# A minibinder for an RsmB/NOP-type methyltransferase domain

The target is a SAM-dependent methyltransferase RsmB/NOP-type domain-containing protein from Geovibrionaceae; the sequence used here may be just one domain of it. The site centres on the end of a helix and the loop that follows, with other helices alongside. The binder has 65 residues. Every structure and outcome described here is computed, not measured.

Target sequence: MADRYRRRLYELLRSFYMGVLAEDYFEDSAEQRLYRKIYFETFRHLGFIEKCLRQLYKELPGPDLRAALALGASQILFMDDIPDYAAVNESVTLVQPNKKSFVNAVLRNLIRRKEEFQANYSVREDFPGWFVKRWEKRLGEDLEAFLYDLNTKPSFYGINRDTMVLEKLEERSDNYIMDKASFAIAKLAGDCTPMSVLDCCAAPGGKTFVLSETYPDARIFAVEKNPARFEKLKENMAGMGLGNVDCVNSDIMELKTEAEFDLVLLDAPCTAIGTIKRHPEVRWFRNLDSLRENGALQLEMLKKVSTFISKGGIIIYSVCSMEPEETTDVIEAFLKHDSSFQVIEPSCDAEFKNGKYFLSLPYKNDSDGFFGAVLTKNF

Starting binder: MVSEEFEKNFLRILRKVFSDEDAKAINELHVKNIDEFPGLQEMSDKEIKKFLKTRPPFRNLKFDD

The two are predicted to dock like this:
């Protein structure tokens, strides 16, 4: 059991060092909890771990050795409840016999310098340089509070289906689990009476569910391009018994309809950089180029779905990103492209208001980082 | 699907930096997960080297020409 999960974590790290991020990680269960914790600690601190390890070898070792070293180093440097010798032994057993002495030597040298390395620890080392530099300019004195919070366990929220109230939970439950900001995004149109609603990128269906309950007299079209995600969307909608939702397996960019919608939700595909707290590895697979590429796609998607909106209708644009390229830059470019639209005030709690927009930051709002904009088409 | 031309070329570039064993493993993993890398099969050698250089495990690696 422990050997199976240790091997699985090693293979996930080895895949990362081979340049591929596997999506299969550990569940929050009794059997997997330790290795889930090691997974989180490793990716939370990978920048610092690599800084330490680079001082302990001359040439960059191959992916198999890097994975074993990172696995051991995270436990040695950040997990006091695991004996250092156990962390070394576990990593040594994961590599081929002719490589065991190298892993043993590097990790024992890490232990000898443990206090020195820990004394030089800075949370800034747990993030890419571009992220730290950008957010230092944005937050100033709050930067370290923001960074520390990103390395903490996310809160769990669930929808009470009888009241449609989002409740903070101590643990996962059979309530519908949904991020606090994601729930608020689905409600940004406020008190209106749409007859037809389009949810452009609906899977797995959390915001679709909120829309269905908020506008029970509307007909909701929930679109998802990916077949596997579409099947999950269908299962979720059927399991909730939502009578006003039609699921459509289609690419929104290729969708042809003469229908006009009173309300369109574009929860656009994005870098998901706003989900670092829930997915610590995301910080290492995103860069400025990925932000720009996603921003360009998001603008094209917004342009496309704007052709489906009726006059006086509402578009909610949202992304799980806090970065300008995927947020305000997209909205500004869209408004320059189509002057028949304007931004209106989002219907949300004051804590989420940021100028004309919705913005959540994990350390302030106890949520993922989300941006939302409410657009209306002039008469 | 992955073309034989791409697979052969990608492996050739990887072998400039990694051992033959590691290069083969990396190549196989990217081929298996090719849908995660849109546009990769259409990249030139120069573009592939840049693509690899921007990734955390490959940053600061040098490829021969």
């Amino acid at each position: 059991m422990a050997d199976r999960y240790r091997r699985r974590l090693y293979e996930l790290l080895r895949s990362f060092y081979m340049g591929v991020l596997a999506e299969d990680y550990f569940e929050d269960s009794a059997e997997q909890r330790l290795y889930r914790k090691i997974y989180f600690e490793t990716f939370r601190h990978l920048g610092f771990i690599e800084k330490c390890l680079r001082q302990l070898y001359k040439e960059l070792p191959g992916p198999d050795l890097r994975a074993a070293l990172a696995l051991g180093a995270s436990q040695i440097l950040f997990m006091d409840d695991i004996p250092d010798y156990a962390a070394v032994n576990e990593s040594v057993t994961l590599v081929q016999p002719n490589k065991k002495s190298f892993v043993n030597a590097v990790l024992r040298n890490l232990i000898r310098r443990k206090e020195e390395f820990q004394a030089n620890y800075s949370v800034r080392e747990d993030f890419p340089g571009w992220f730290v530099k950008r957010w230092e300019k944005r937050l100033g004195e709050d930067l370290e509070a923001f960074l520390y919070d990103l390395n903490t366990k996310p809160s769990f929220y669930g929808i009470n289906r009888d009241t449609m109230v989002l409740e903070k939970l101590e643990e996962r439950s059979d309530n519908y689990i949904m991020d606090k900001a994601s729930f608020a995004i689905a409600k940004l149109a406020g008190d209106c009476t749409p007859m037809s609603v389009l949810d452009c990128c609906a899977a797995p269906g959390g915001k679709t569910f909120v829309l269905s309950e908020t506008y029970p007299d509307a007909r909701i079209f929930a679109v998802e391009k990916n077949p596997a995600r579409f099947e999950k969307l269908k299962e979720n909608m059927a399991g909730m018994g939502l009578g006003n939702v039609d699921c459509v397996n289609s690419d929104i960019m290729e969708l042809k309809t003469e229908a006009e919608f009173d309300l369109v939700l574009l929860d656009a595909p994005c870098t998901a950089i706003g989900t670092i707290k829930r997915h610590p590895e995301v910080r290492w697979f995103r860069n400025l180029d990925s932000l720009r590429e996603n921003g360009a796609l998001q603008l094209e998607m917004l342009k496309k779905v704007s052709t489906f909106i009726s006059k006086g209708g509402i578009i909610i644009y949202s992304v799980c990103s806090m970065e300008p390229e995927e947020t305000t830059d997209v909205i500004e470019a869209f408004l320059k492209h189509d002057s028949s639209f304007q931004v209106i005030e989002p219907s949300c709690d004051a804590e989420f208001k940021n100028g004309k927009y919705f913005l959540s930051l994990p350390y302030k709002n106890d949520s993922d980082g989300f941006f939302g904009a409410v657009l209306t088409k002039n008469f | 699907m992955v073309s034989e031309e791409f697979e052969k070329n990608f492996l050739r570039i990887l072998r400039k930096v990694f051992s033959d064993e590691d290069a083969k493993a990396i190549n196989e993993l990217h081929v298996k997960n090719i849908d995660e890398f849109p546009g990769l099969q259409e990249m030139s050698d120069k573009e592939i080297k840049k693509f690899l250089k921007t990734r955390p495990p490959f940053r600061n690696l040098k490829f021969d020409d």

In the starting model, the binder's helix 2 lies across the target's Ser15, Met18, Gly19 and Val20. The end of binder helix 3 also reaches Gly19, and the loop after it approaches the target's Tyr17, Arg66 and Trp284.

## Helix 2 along the target's loop

The first mutant, E36P, brings a large predicted loss. The binder's Glu36 sits in helix 2 near the target's Glu23, a pairing of like charges. Proline removes that repulsion, yet the complex can no longer be modelled with confidence. Proline lacks a backbone NH and may disturb the helix.

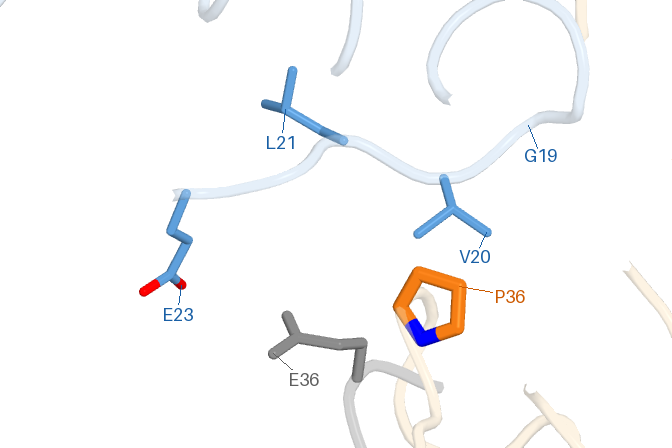
E36P overlaid on the earlier pose near target Gly19, Val20, Leu21 and Glu23, with the old side chain gray, the new one orange and target residues blue. Throughout, dashed lines are the polar contacts of just the one model drawn; some don't hold up in repeat predictions, and the text doesn't count them.

With L29T, predicted affinity falls sharply. The binder's Leu29 rests against the target's Ser15, Met18 and Val20, a mostly nonpolar patch, whereas the mutant has no reliable placement. Threonine is shorter, more polar and less comfortable in a helix, and any of these could contribute.

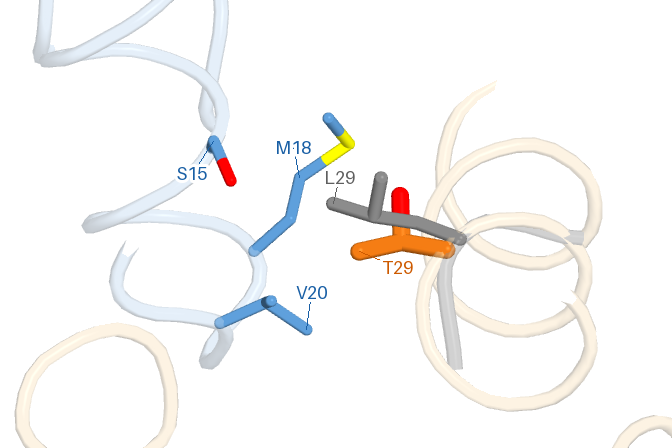
L29T overlaid on the earlier pose, with target Ser15, Met18 and Val20.

L29S is also predicted to be severely damaging, and again the binding mode is uncertain. Serine offers almost none of leucine's hydrocarbon surface, so it probably leaves the target's Met18 and Val20 poorly covered.

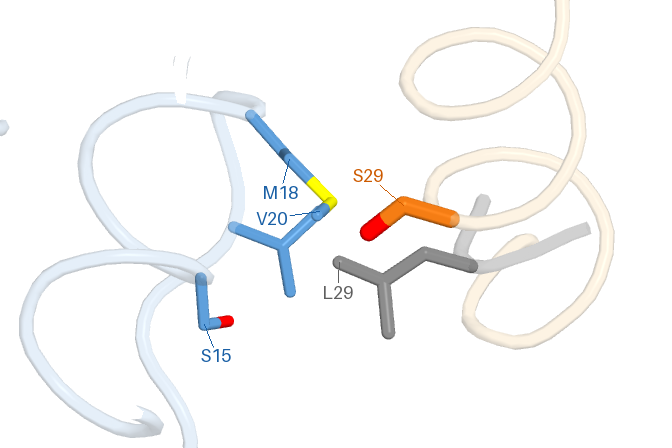
L29S beside target Ser15, Met18 and Val20.

Predicted binding is greatly reduced by E36Y. Tyrosine, like proline, removes the negative charge near the target's Glu23, but no convincing complex emerges. Neutralizing this position is evidently not enough, and there are no dependable contacts to show why. The starting binder remains the best design so far.

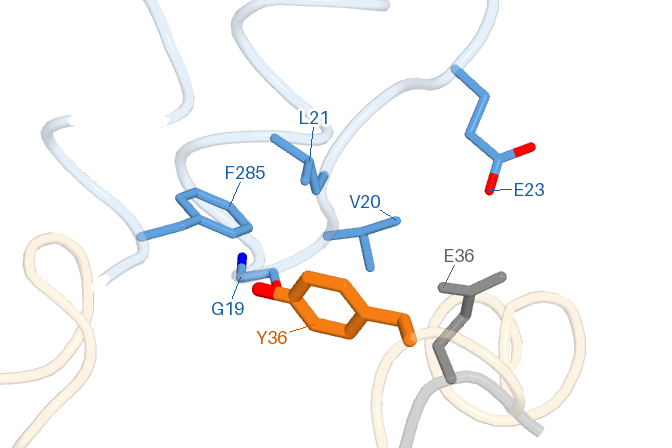
E36Y with target Gly19, Val20, Leu21, Glu23 and Phe285.

## Helix 3 and the loop that follows

P56L gives a predicted gain. In the binder's loop, Pro56 lay against the target's Trp284, while Leu56 meets Met18 instead. The binder's Phe58 also acquires contacts with the target's Phe16, Leu46 and Gly47. In exchange, binder His30 and Arg55 stop packing against Gly19, and Pro57 leaves Tyr17.

Replacing the rigid proline plausibly lets the loop settle so that Phe58 finds a better hydrophobic seat, with leucine adding nonpolar contact of its own. P56L is carried forward.

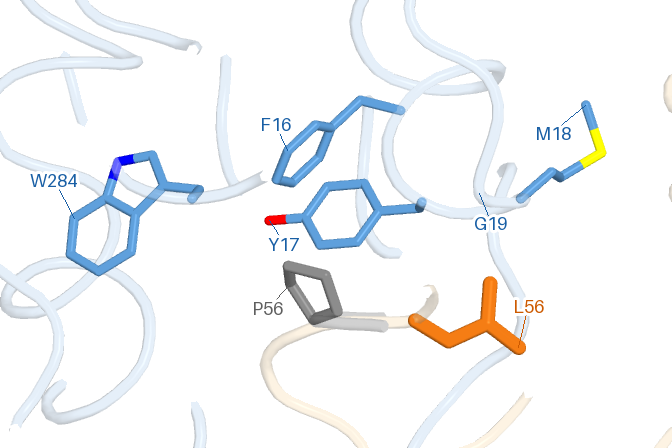
P56L among target Phe16, Tyr17, Met18, Gly19 and Trp284.

T54R leaves predicted binding essentially unchanged. Thr54, in binder helix 3, has a backbone hydrogen bond to the target's Asn287. The arginine instead lies against Asp289 and forms a salt bridge with Glu293. Binder Pro57 regains Tyr17, but binder Glu21 comes close to the similarly charged target Asp64. These changes may cancel, and surface salt bridges often yield little because water competes for both charges. Thr54 stays.

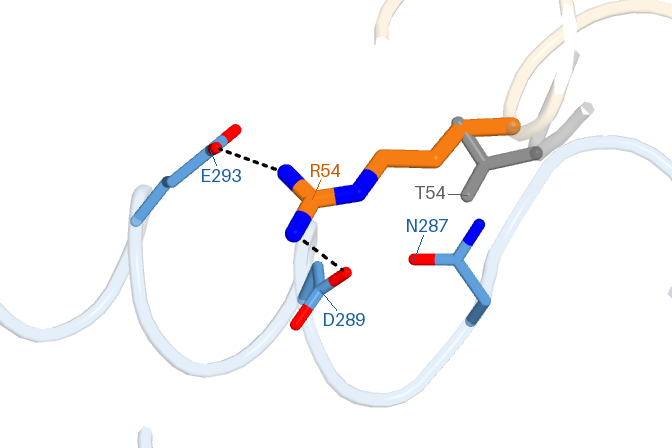
T54R near target Asn287, Asp289 and Glu293.

## The target-facing sides of helices 2 and 3

Predicted affinity drops steeply with H30L. The binder's His30 touches the target's Val20, so leucine might seem a natural partner, but the mutant cannot be placed reliably. Histidine's flat shape or polarity may matter beside the target's loop backbone, although its contact with Val20 does not establish this.

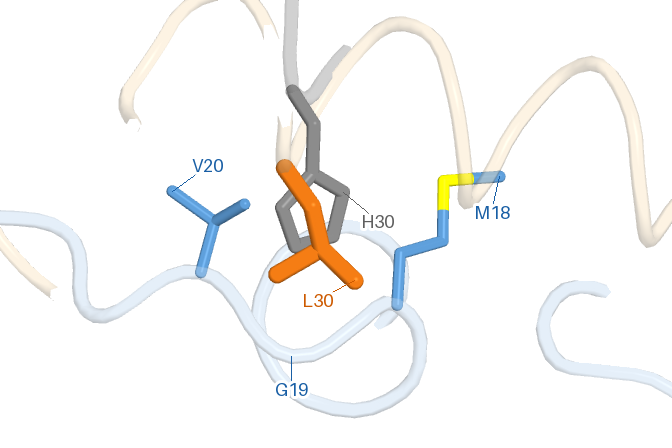
H30L beside target Met18, Gly19 and Val20.

K50A is far inferior by the score. Lys50, in binder helix 3, only grazes the target's Asp289. Alanine makes no persistent contact, and binder His30 loses its hold on Val20. The lysine may supply favorable charge near an acidic patch or help position the helices, but the contacts alone hardly explain so large an effect.

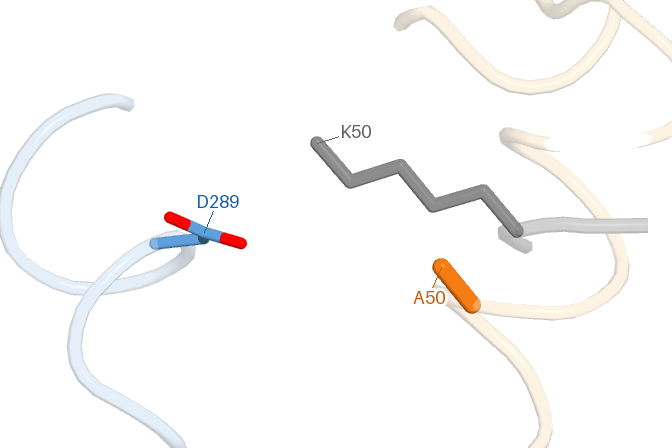
K50A near target Asp289.

For L29F, the result is a predicted loss, though a less drastic one. Phenylalanine keeps leucine's contacts with the target's Ser15, Met18 and Val20, but its neighbors rearrange. Binder Ile26 moves from Met18 to Pro63, and binder Asp22 leaves both Pro63 and the like charge of Asp64. The binder's His30 gains a hydrogen bond to the Met18 backbone, and Arg55 packs against Gly19 again. The ring seems to fit only by shifting helix 2 into a less favorable position, and Leu29 is retained.

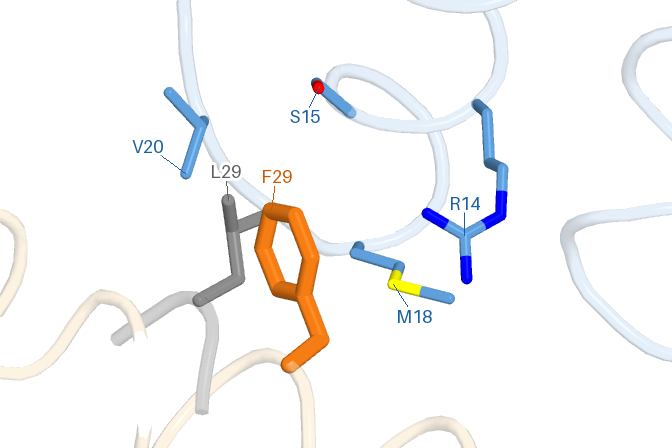
L29F with target Arg14, Ser15, Met18 and Val20.

## The nonpolar contacts of the loop and helix 2

P57E is predicted to be highly damaging. In the best design so far, the binder's Pro57 sits against the target's Phe16; with glutamate, the model finds no trustworthy arrangement. A carboxylate is a poor partner for an aromatic face, and losing proline may also loosen the loop next to Phe58.

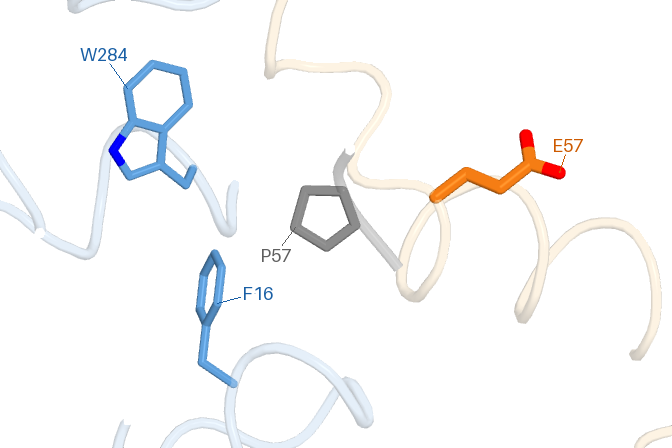
P57E overlaid on the earlier pose, with target Phe16 and Trp284.

L29V reduces predicted binding markedly and leaves the pose unresolved. Valine is nonpolar, so the earlier losses with serine and threonine are unlikely to reflect polarity alone. Covering the target's Ser15, Met18 and Val20 appears to need leucine's reach, perhaps along with its preference for helices, while phenylalanine reaches but fits less well.

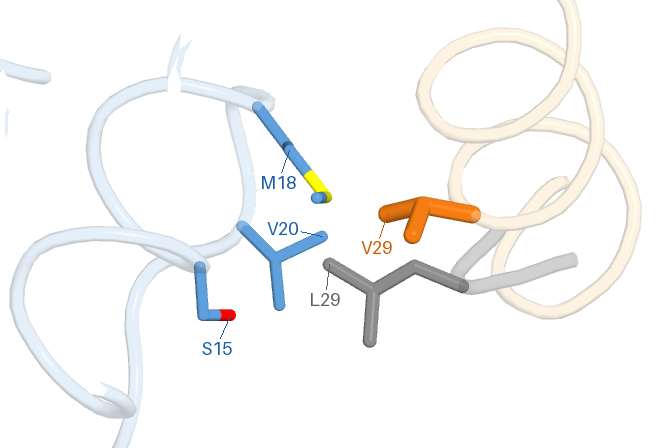
L29V beside target Ser15, Met18 and Val20.

A large predicted loss follows F58I. The binder's Phe58 nestles among the target's Phe16, Leu46, Gly47, Glu50 and Trp284, with a backbone hydrogen bond to Arg66. The isoleucine mutant has no well-defined binding mode. Its smaller, branched side chain probably cannot fill a space suited to a flat aromatic ring. The best design so far still carries only P56L.

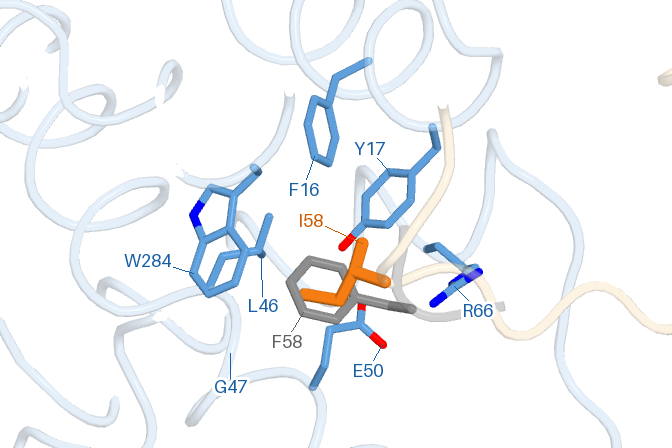
F58I among target Phe16, Tyr17, Leu46, Gly47, Glu50, Arg66 and Trp284.

## Polar contacts with the target's loop

With R55H, predicted affinity rises. Arg55, at the end of binder helix 3, hydrogen-bonds to the backbone of the target's Gly19 and leans on Phe285. Histidine keeps the hydrogen bond but packs against Gly19 itself, and binder Pro57 recovers its contact with Tyr17. A compact ring may suit the close approach that glycine allows better than a long, flexible arginine does. R55H joins P56L.

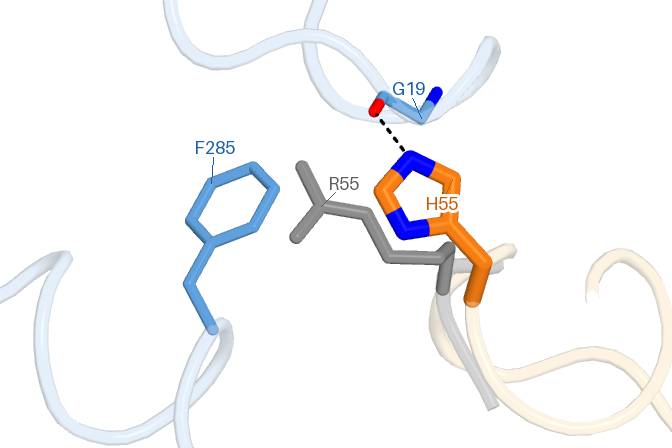
R55H with target Gly19 and Phe285.

E36K is predicted to be advantageous. Where the binder's Glu36 faced the negative charge of the target's Glu23, lysine lies along that residue and donates a hydrogen bond to the backbone of Leu21. Proline and tyrosine also removed the repulsion, though in the starting binder, so the benefit probably depends on what lysine adds: a positive, flexible donor compatible with a helix. This mutation is kept too.

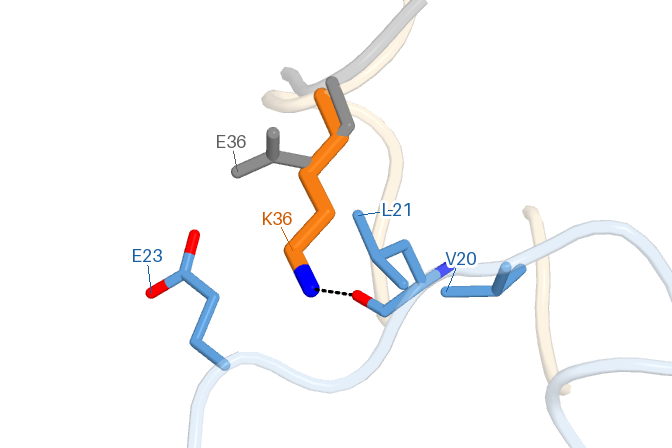
E36K near target Val20, Leu21 and Glu23.

## The resulting complex

The best design overall combines P56L, R55H and E36K. It is far superior to the start by the score, and its interface is modelled with confidence.

Final binder: MVSEEFEKNFLRILRKVFSDEDAKAINELHVKNIDKFPGLQEMSDKEIKKFLKTHLPFRNLKFDD

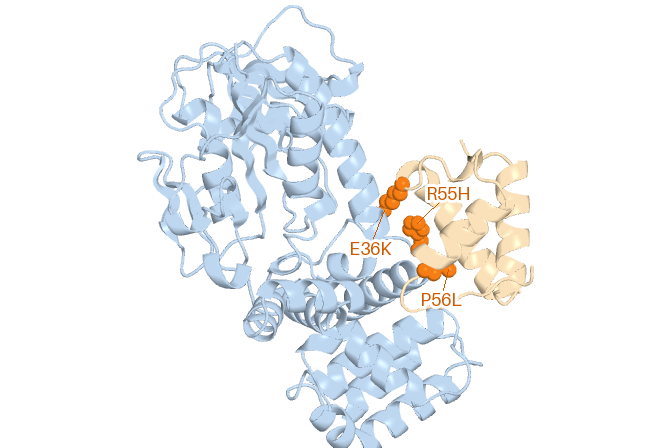
The whole final complex, with the target pale blue, the binder pale orange and the side chains that differ from the start as orange spheres.

## What this target wants from a binder

The predictions favor two nonpolar anchors. In binder helix 2, Leu29 covers the target's Ser15, Met18 and Val20, flanked by Ile26, His30, Asn33 and Phe37. In the binder's loop, aromatic Phe58 sits among the target's Phe16, Leu46, Gly47, Glu50 and Trp284, supported by Pro57 against Phe16 and Tyr17 and by Leu56 against Met18.

Around these anchors, the models prefer lysine at binder position 36, facing the target's Leu21 backbone and Glu23. They also prefer histidine at 55, although its contact with Gly19 is not evident in the final model. His30 and Lys50 are worth keeping despite their modest contacts, while arginine at 54 offers no predicted advantage over threonine.

The predictions argue against shorter side chains or a bulky ring at binder position 29, proline or tyrosine at 36, a negative charge at 57, and trading the aromatic ring at 58 for isoleucine.